Target, a probable phenolic acid decarboxylase from Vibrio cholerae O1: MRFERNDLSGFLGKSFIYNYDQGWRYELYVKNATTIDYRVHSGIVGGRWVKDQTVHISRVGAAIYRVSWAEPTGTSVALTLNLEDYVVHGAIYFPRWIVDEPEKIACYQNDHLPLMEAYRDAGPIYPTHVIDSFATLIYMRDCGLNNEQVINCPPSELAEDYPFCLADKNLLPA

Starting nanobody: EVQLLESGGGEVQPGGSLRLSCAASGFTFSTYAMSWYRQAPGKQREWVSVILRSNYTEYAESVKGRFTISRDNAKNTLYLQMSSLRAEDTAVYYCVRSEGGIILIRDGSDPYWGQGTLVTVKP

Folding the sequences together gives this model.
């Protein structure tokens, strides 16, 4: 038997940090079967963080999961995470307006949803800019389902050695 | 039994270099992410560097460009090449094995720590 497609228990409730080959650092929390939170530490839209993004999740191998979504900004994303080999592949389709002015979305999206939709509607959307790149999975934590404490601040408020400070239980707060 | 034994510490002048080694035994070394941490007197332990199973490396900002982590899987040995040493690098350096090929944090699990090797950079 290869795997049960409907069994997402190896993926749900986990937090991940991965580094794209370009040097960009992204953080993903799989909050439940339909929802992620994420935080962009660096890259084209560094500083961006998002809560309650609706997604589609599929198990495509024993330790391989695909997550895909469309954003209020008009961006479309598909991630494939291989938890056995620690590999991520990301396909990100940015509307042209984001590439031209990425600072416009480098914020806490949830406070600015009407503005994001207004930018999307104003465009230009085409030609889209496609990121099709591998990333290395560097960190994974089992955080449980529906944990609002995992991603609750911008990346600028995190300790400089985040997440590496969390590897030593003796250094964690009591 | 997992064992991690650090060596190569000692006294050095500012601007000098040292190479730390960590001999590993009791597990399949090549499949684990390995890290260096350090603790200066009176301070909390701090992360220095990590090398993953994939040989991907990361460094704390304070040592980037001066320290190089590497591993020799045939010898089951982790290394830290330190150069341009400064007084603030004075610490006990610890070799640490993570719980897998990347940094993993799970309930009820602890990373394995070596006993440490002292590096002293003279004023």
């Amino acid at each position: 038997m290869r795997f049960e497609r409907n069994d997402l228990s190896g993926f749900l409730g986990k937090s991940f940090i991965y580094n794209y080959d370009q040097g960009w650092r992204y953080e993903l929390y799989v909050k439940n079967a339909t929802t992620i939170d994420y935080r962009v530490h660096s890259g084209i839209v560094g500083g961006r963080w998002v809560k309650d993004q609706t997604v589609h999740i599929s198990r495509v191998g024993a330790a391989i999961y695909r997550v895909s979504w469309a954003e209020p900004t008009g961006t479309s994303v598909a991630l494939t995470l291989n938890l056995e080999d620690y590999v991520v592949h990301g396909a990100i389709y940015f509307p042209r307006w984001i590439v031209d002015e990425p600072e416009k979305i480098a914020c806490y999206q949830n406070d600015h949803l009407p503005l994001m939709e207004a930018y999307r509607d104003a465009g230009p959307i085409y030609p889209t800019h496609v990121i099709d790149s591998f990333a290395t999975l560097i960190y994974m934590r089992d955080c449980g389902l529906n944990n609002e404490q995992v991603i609750n601040c911008p990346p600028s408020e995190l300790a400089e050695d985040y997440p590496f400070c969390l590897a030593d239980k003796n250094l964690l707060p009591a | 039994e997992v064992q991690l034994l650090e060596s190569g510490g000692g006294e050095v002048q500012p601007g000098g270099s040292l190479r730390l080694s960590c001999a590993a035994s009791g597990f399949t070394f090549s499949t684990y992410a390995m890290s260096w941490y350090r603790q200066a007197p009176g301070k909390q332990r701090e992360w220095v560097s990590v090398i993953l199973r994939s040989n991907y490396t990361e460094y704390a900002e304070s040592v980037k460009g001066r320290f190089t982590i590497s591993r020799d899987n045939a010898k089951n040995t982790l290394y830290l090449q330190m150069s341009s040493l400064r007084a603030e690098d004075t610490a006990v350096y610890y070799c640490v094995r993570s719980e897998g090929g990347i940094i993993l944090i799970r309930d009820g699990s602890d990373p394995y720590w070596g006993q440490g090797t002292l590096v002293t950079v003279k004023p």

The site centers on the target strand from Leu137 to Asp142, which pairs backbone to backbone with the nanobody's CDR3. CDR2 reaches target Asn19, Arg25 and Tyr86, while the framework meets the stretch around target Phe164. Numbering is sequential along each chain and follows no antibody scheme. All structures and binding effects here are computed, with none measured in the lab.

## Round 1: Tyr56Trp

Tyr56 in CDR2 hydrogen bonds to target Asn19 and rests against both it and Ile138. Tryptophan is expected to hurt badly, so tyrosine stays. The model gives no reliable pose, but the larger ring may fit poorly, and it lacks tyrosine's hydroxyl.

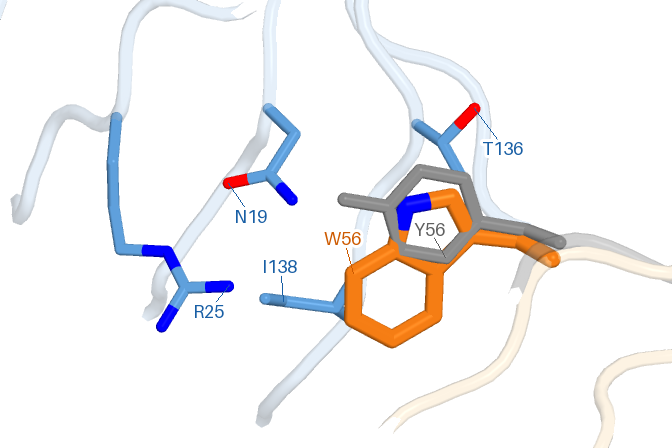
Tyr56Trp near target Asn19, Arg25, Thr136 and Ile138, with the old side chain gray, the new one orange and target residues blue. Each close-up shows one of several predicted models, with close polar atoms joined by dashes; the text goes by what most predictions agree on, which may be fewer bonds.

## Round 2: Gly101Val

The backbone of Gly101 in CDR3 hydrogen bonds to target Tyr86. Valine scores below the running best and is dropped. Its contacts are uncertain, though a branched side chain could crowd this spot or restrict a backbone shape that glycine allows.

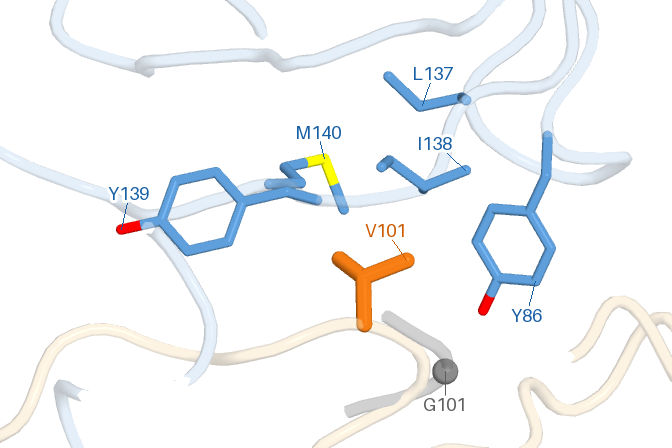
Gly101Val, with the old binder overlaid on the new pose, near target Tyr86 and Leu137 through Met140.

## Round 3: Tyr56His

This swap puts a smaller, more polar ring where Tyr56 meets target Asn19 and Ile138. Predicted binding is sharply reduced, and the start remains the running best. No dependable pose emerges. Taken with tryptophan, this suggests that an aromatic ring is insufficient without tyrosine's particular reach and hydroxyl.

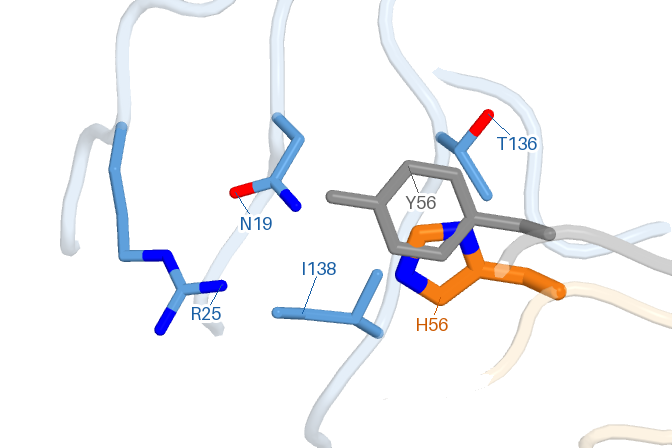
Tyr56His beside target Asn19, Arg25, Thr136 and Ile138.

## Round 4: Ile105Glu

Ile105 in CDR3 lies against target Tyr139, Arg141, Leu166 and Ala167, and its backbone pairs with Met140. The glutamate variant is less likely to bind, by the model, and is set aside. It cannot be placed with confidence. Burying a charge among mostly nonpolar neighbors probably costs more than target Arg141 could repay.

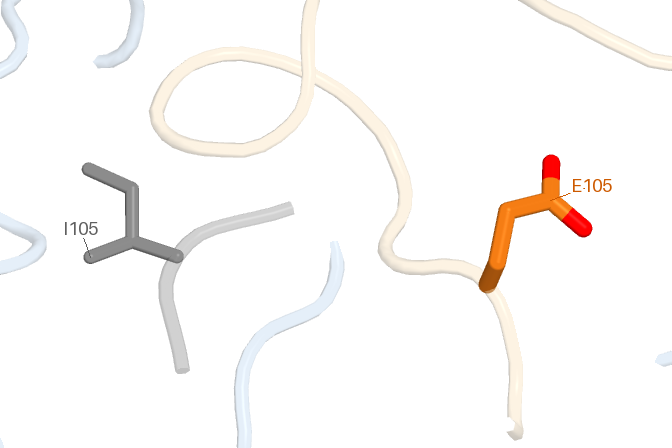
Ile105Glu, with the old binder overlaid on the new pose and no target residue near enough to draw.

## Round 5: Leu104Ile

Leu104 sits between two strand-pairing residues of CDR3 and touches target Met140. Isoleucine is predicted to stabilize the complex greatly and joins the running best. It also touches Met140, so the contacts don't explain the gain. One possibility is that isoleucine, which branches at its beta carbon and favors strands more than leucine does, holds CDR3 in shape for pairing.

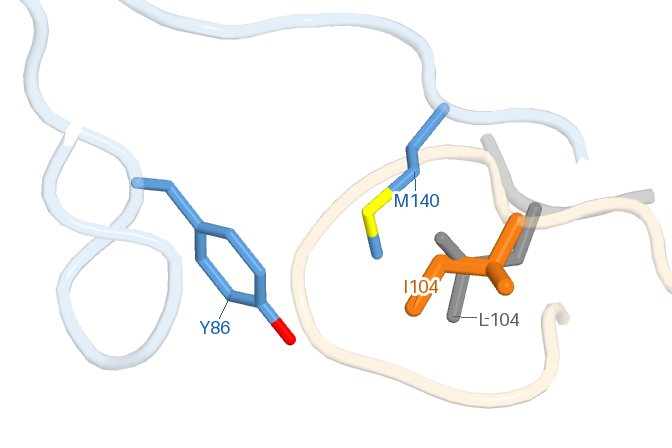
Leu104Ile with target Tyr86 and Met140.

## Round 6: Pro111Leu

Pro111, late in CDR3, has no consistent contact with the target. Leucine scores slightly above the running best and is carried forward. It reaches target Ala167, and that small nonpolar contact may account for the modest gain.

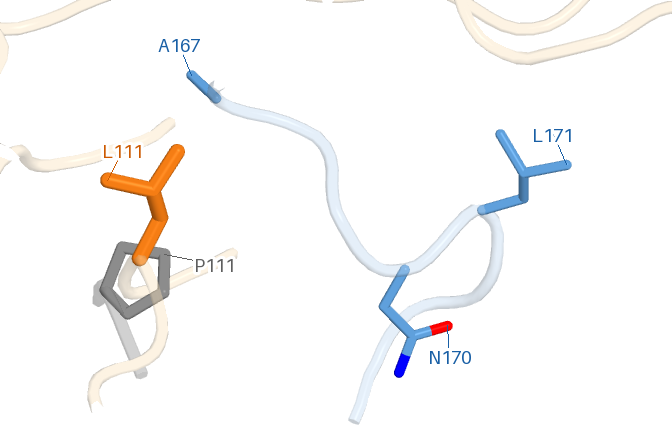
Pro111Leu near target Ala167, Asn170 and Leu171.

## Round 7: Ser109Asn

In the running best, CDR3's Ser109 makes no lasting contact with the target. Predicted binding is improved with asparagine, which is kept alongside Ile104 and Leu111. The new residue only grazes target Lys169, too little to explain the result. An effect on the loop's own shape is possible.

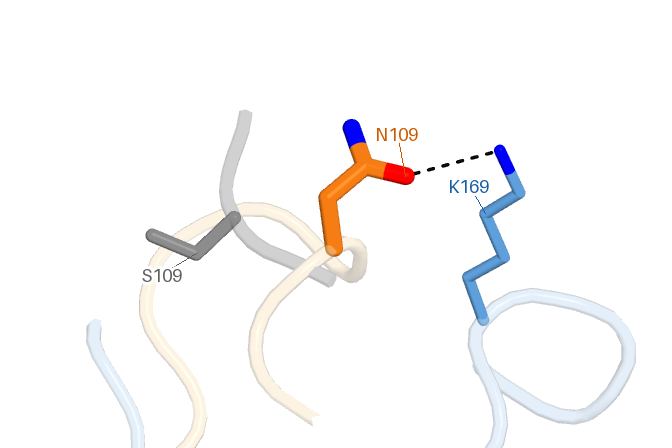
Ser109Asn beside target Lys169.

## Round 8: Ile103Met

Ile103 in CDR3 pairs its backbone with target Ile138 and Met140 and leans on Tyr139 and Phe164. Methionine leaves predicted binding essentially unchanged, so isoleucine stays.

Met103 keeps the backbone bonds and the Phe164 contact but loses Tyr139. Elsewhere, binder Tyr37, Leu111 and Trp113 pick up target Leu166 while some other contacts lapse. These gains and losses may simply cancel.

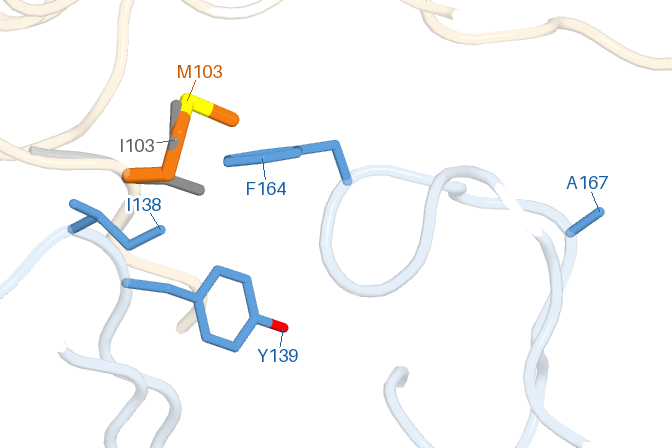
Ile103Met among target Ile138, Tyr139, Phe164 and Ala167.

## Round 9: Ile104Phe

In the current running best, Ile104 touches target Tyr86 as well as Met140. Phenylalanine is expected to hurt slightly and is not kept. The ring holds on to Met140 but trades Tyr86 for Asp142. Being hydrophobic and comfortable in a strand, it is plausibly a near substitute, though an aspartate makes a less suitable neighbor for it.

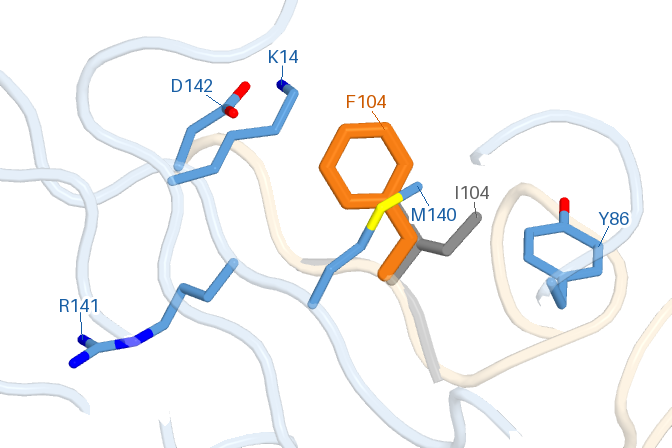
Ile104Phe with target Lys14, Tyr86, Met140, Arg141 and Asp142.

## Round 10: Arg106His

Arg106 in CDR3 rests against target Asp142 at the end of the strand. Histidine scores about level with the running best, which keeps arginine. His106 hydrogen bonds to Asp142, but binder Trp47, Ile104 and Ile105 lose some packing as other contacts form. The new bond may add little because water can satisfy the same groups.

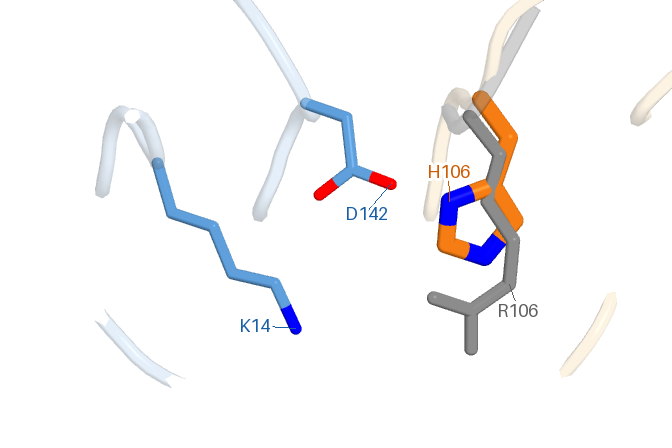
Arg106His near target Lys14 and Asp142.

## Round 11: Tyr56Leu

Binder Tyr56 now hydrogen bonds to target Asn19 and Arg25 while lying against Ile138. Leucine is predicted to destabilize the complex, so tyrosine is retained. Leu56 contacts target Thr136 and Ile138 but makes neither hydrogen bond. All three replacements are consistent with a need for both packing and a well-placed hydroxyl.

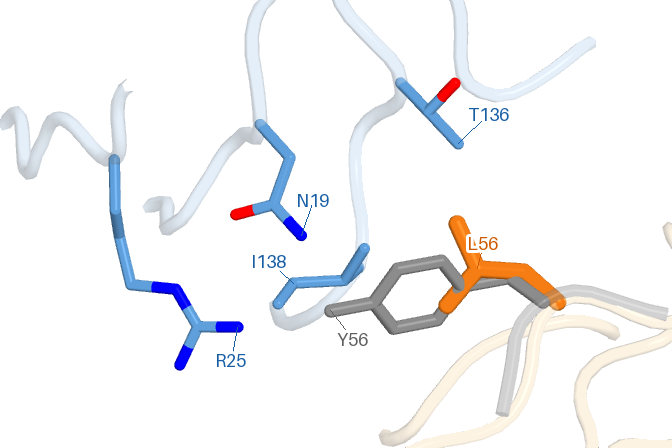
Tyr56Leu with target Asn19, Arg25, Thr136 and Ile138.

## Round 12: Ile104Thr

This swap puts a smaller, polar side chain where Ile104 meets target Tyr86 and Met140. Predicted binding is reduced, and isoleucine stays. Thr104 keeps only Met140, and binder Arg53 also loses touch with target Tyr86. Since threonine is beta-branched too, strand preference alone seems insufficient. The position probably wants hydrophobic bulk as well.

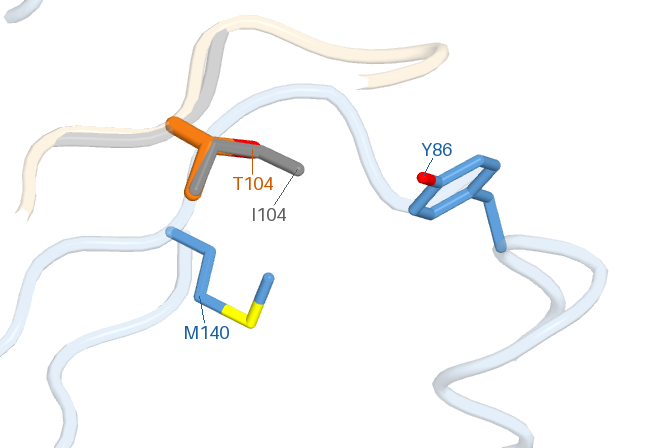
Ile104Thr beside target Tyr86 and Met140.

## Round 13: Arg53Tyr

Arg53 in CDR2 lies against target Tyr86. By the model, the tyrosine variant is about as likely to bind, and the running best stands. Tyr53 keeps that contact and adds a hydrogen bond to the backbone of target Asp85. Meanwhile binder Ile105 loses target Tyr139 and binder Leu111 loses target Ala167, which may offset both the bond and new framework packing around target Leu171.

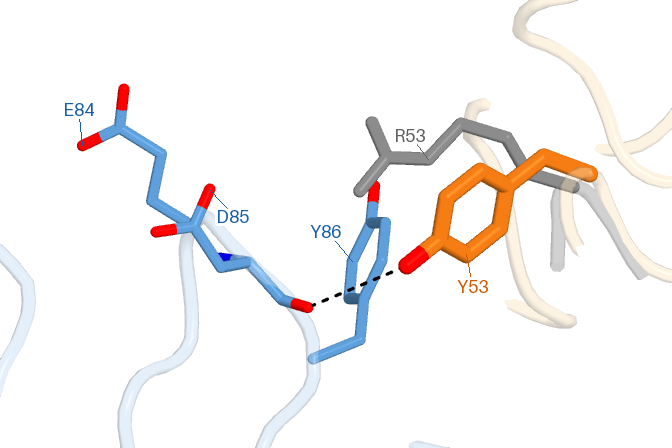
Arg53Tyr near target Glu84, Asp85 and Tyr86.

## Round 14: Ile105Asn

Binder Ile105 now sits against target Tyr139, Arg141 and Ala167, with backbone bonds to Met140 and Asp142. Asparagine scores far below the running best and is discarded.

Asn105 hydrogen bonds to Tyr139 but loses Ala167 and the backbone bond to Asp142. The pose shifts, and binder Arg53 and Gly101 both lose their hold on target Tyr86. As with glutamate, the likely problem is a polar group in a spot suited to a nonpolar one.

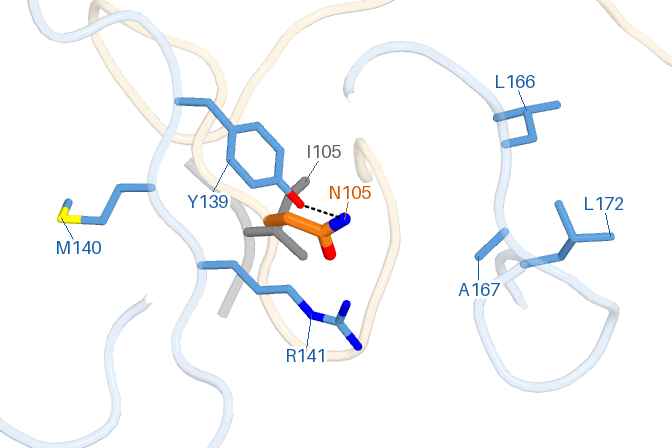
Ile105Asn among target Tyr139, Met140, Arg141, Leu166, Ala167 and Leu172.

## The resulting design and what the target wants

The best design overall carries Leu104Ile, Ser109Asn and Pro111Leu. Its predicted binding is far better than the start's, and its interface is modeled with confidence.

Final nanobody: EVQLLESGGGEVQPGGSLRLSCAASGFTFSTYAMSWYRQAPGKQREWVSVILRSNYTEYAESVKGRFTISRDNAKNTLYLQMSSLRAEDTAVYYCVRSEGGIIIIRDGNDLYWGQGTLVTVKP

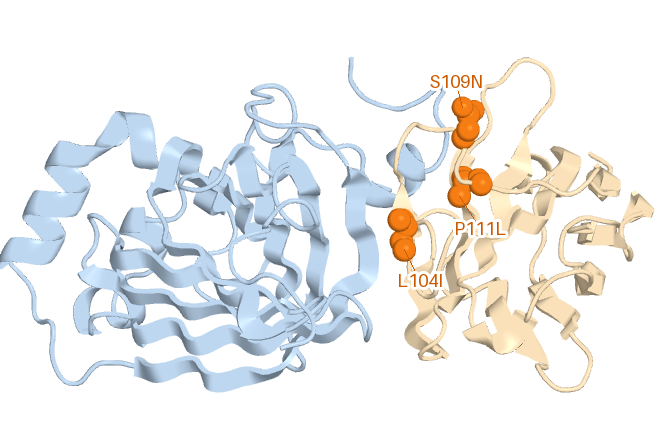
The whole final complex, with the target pale blue, the binder pale orange and side chains that differ from the start as orange spheres.

The predictions favor a hydrophobic CDR3 strand at positions 102 to 105, laid along target Leu137 to Asp142. Isoleucine is the best residue tried at 104 and 105, while 103 accepts methionine about equally well. Nearby, they favor glycine over valine at 101, asparagine at 109 and, slightly, leucine at 111.

In CDR2, they favor Tyr56, which combines packing on target Ile138 with hydrogen bonds to Asn19 and Arg25. Binder Tyr37, Trp47, Val50 and Glu58 surround target Phe164, though no swap tests them. Positions 53 and 106 each tolerate the one alternative tried. By the model, the things to avoid are replacing Tyr56, returning to leucine at 104, and putting polar side chains at 104 or 105.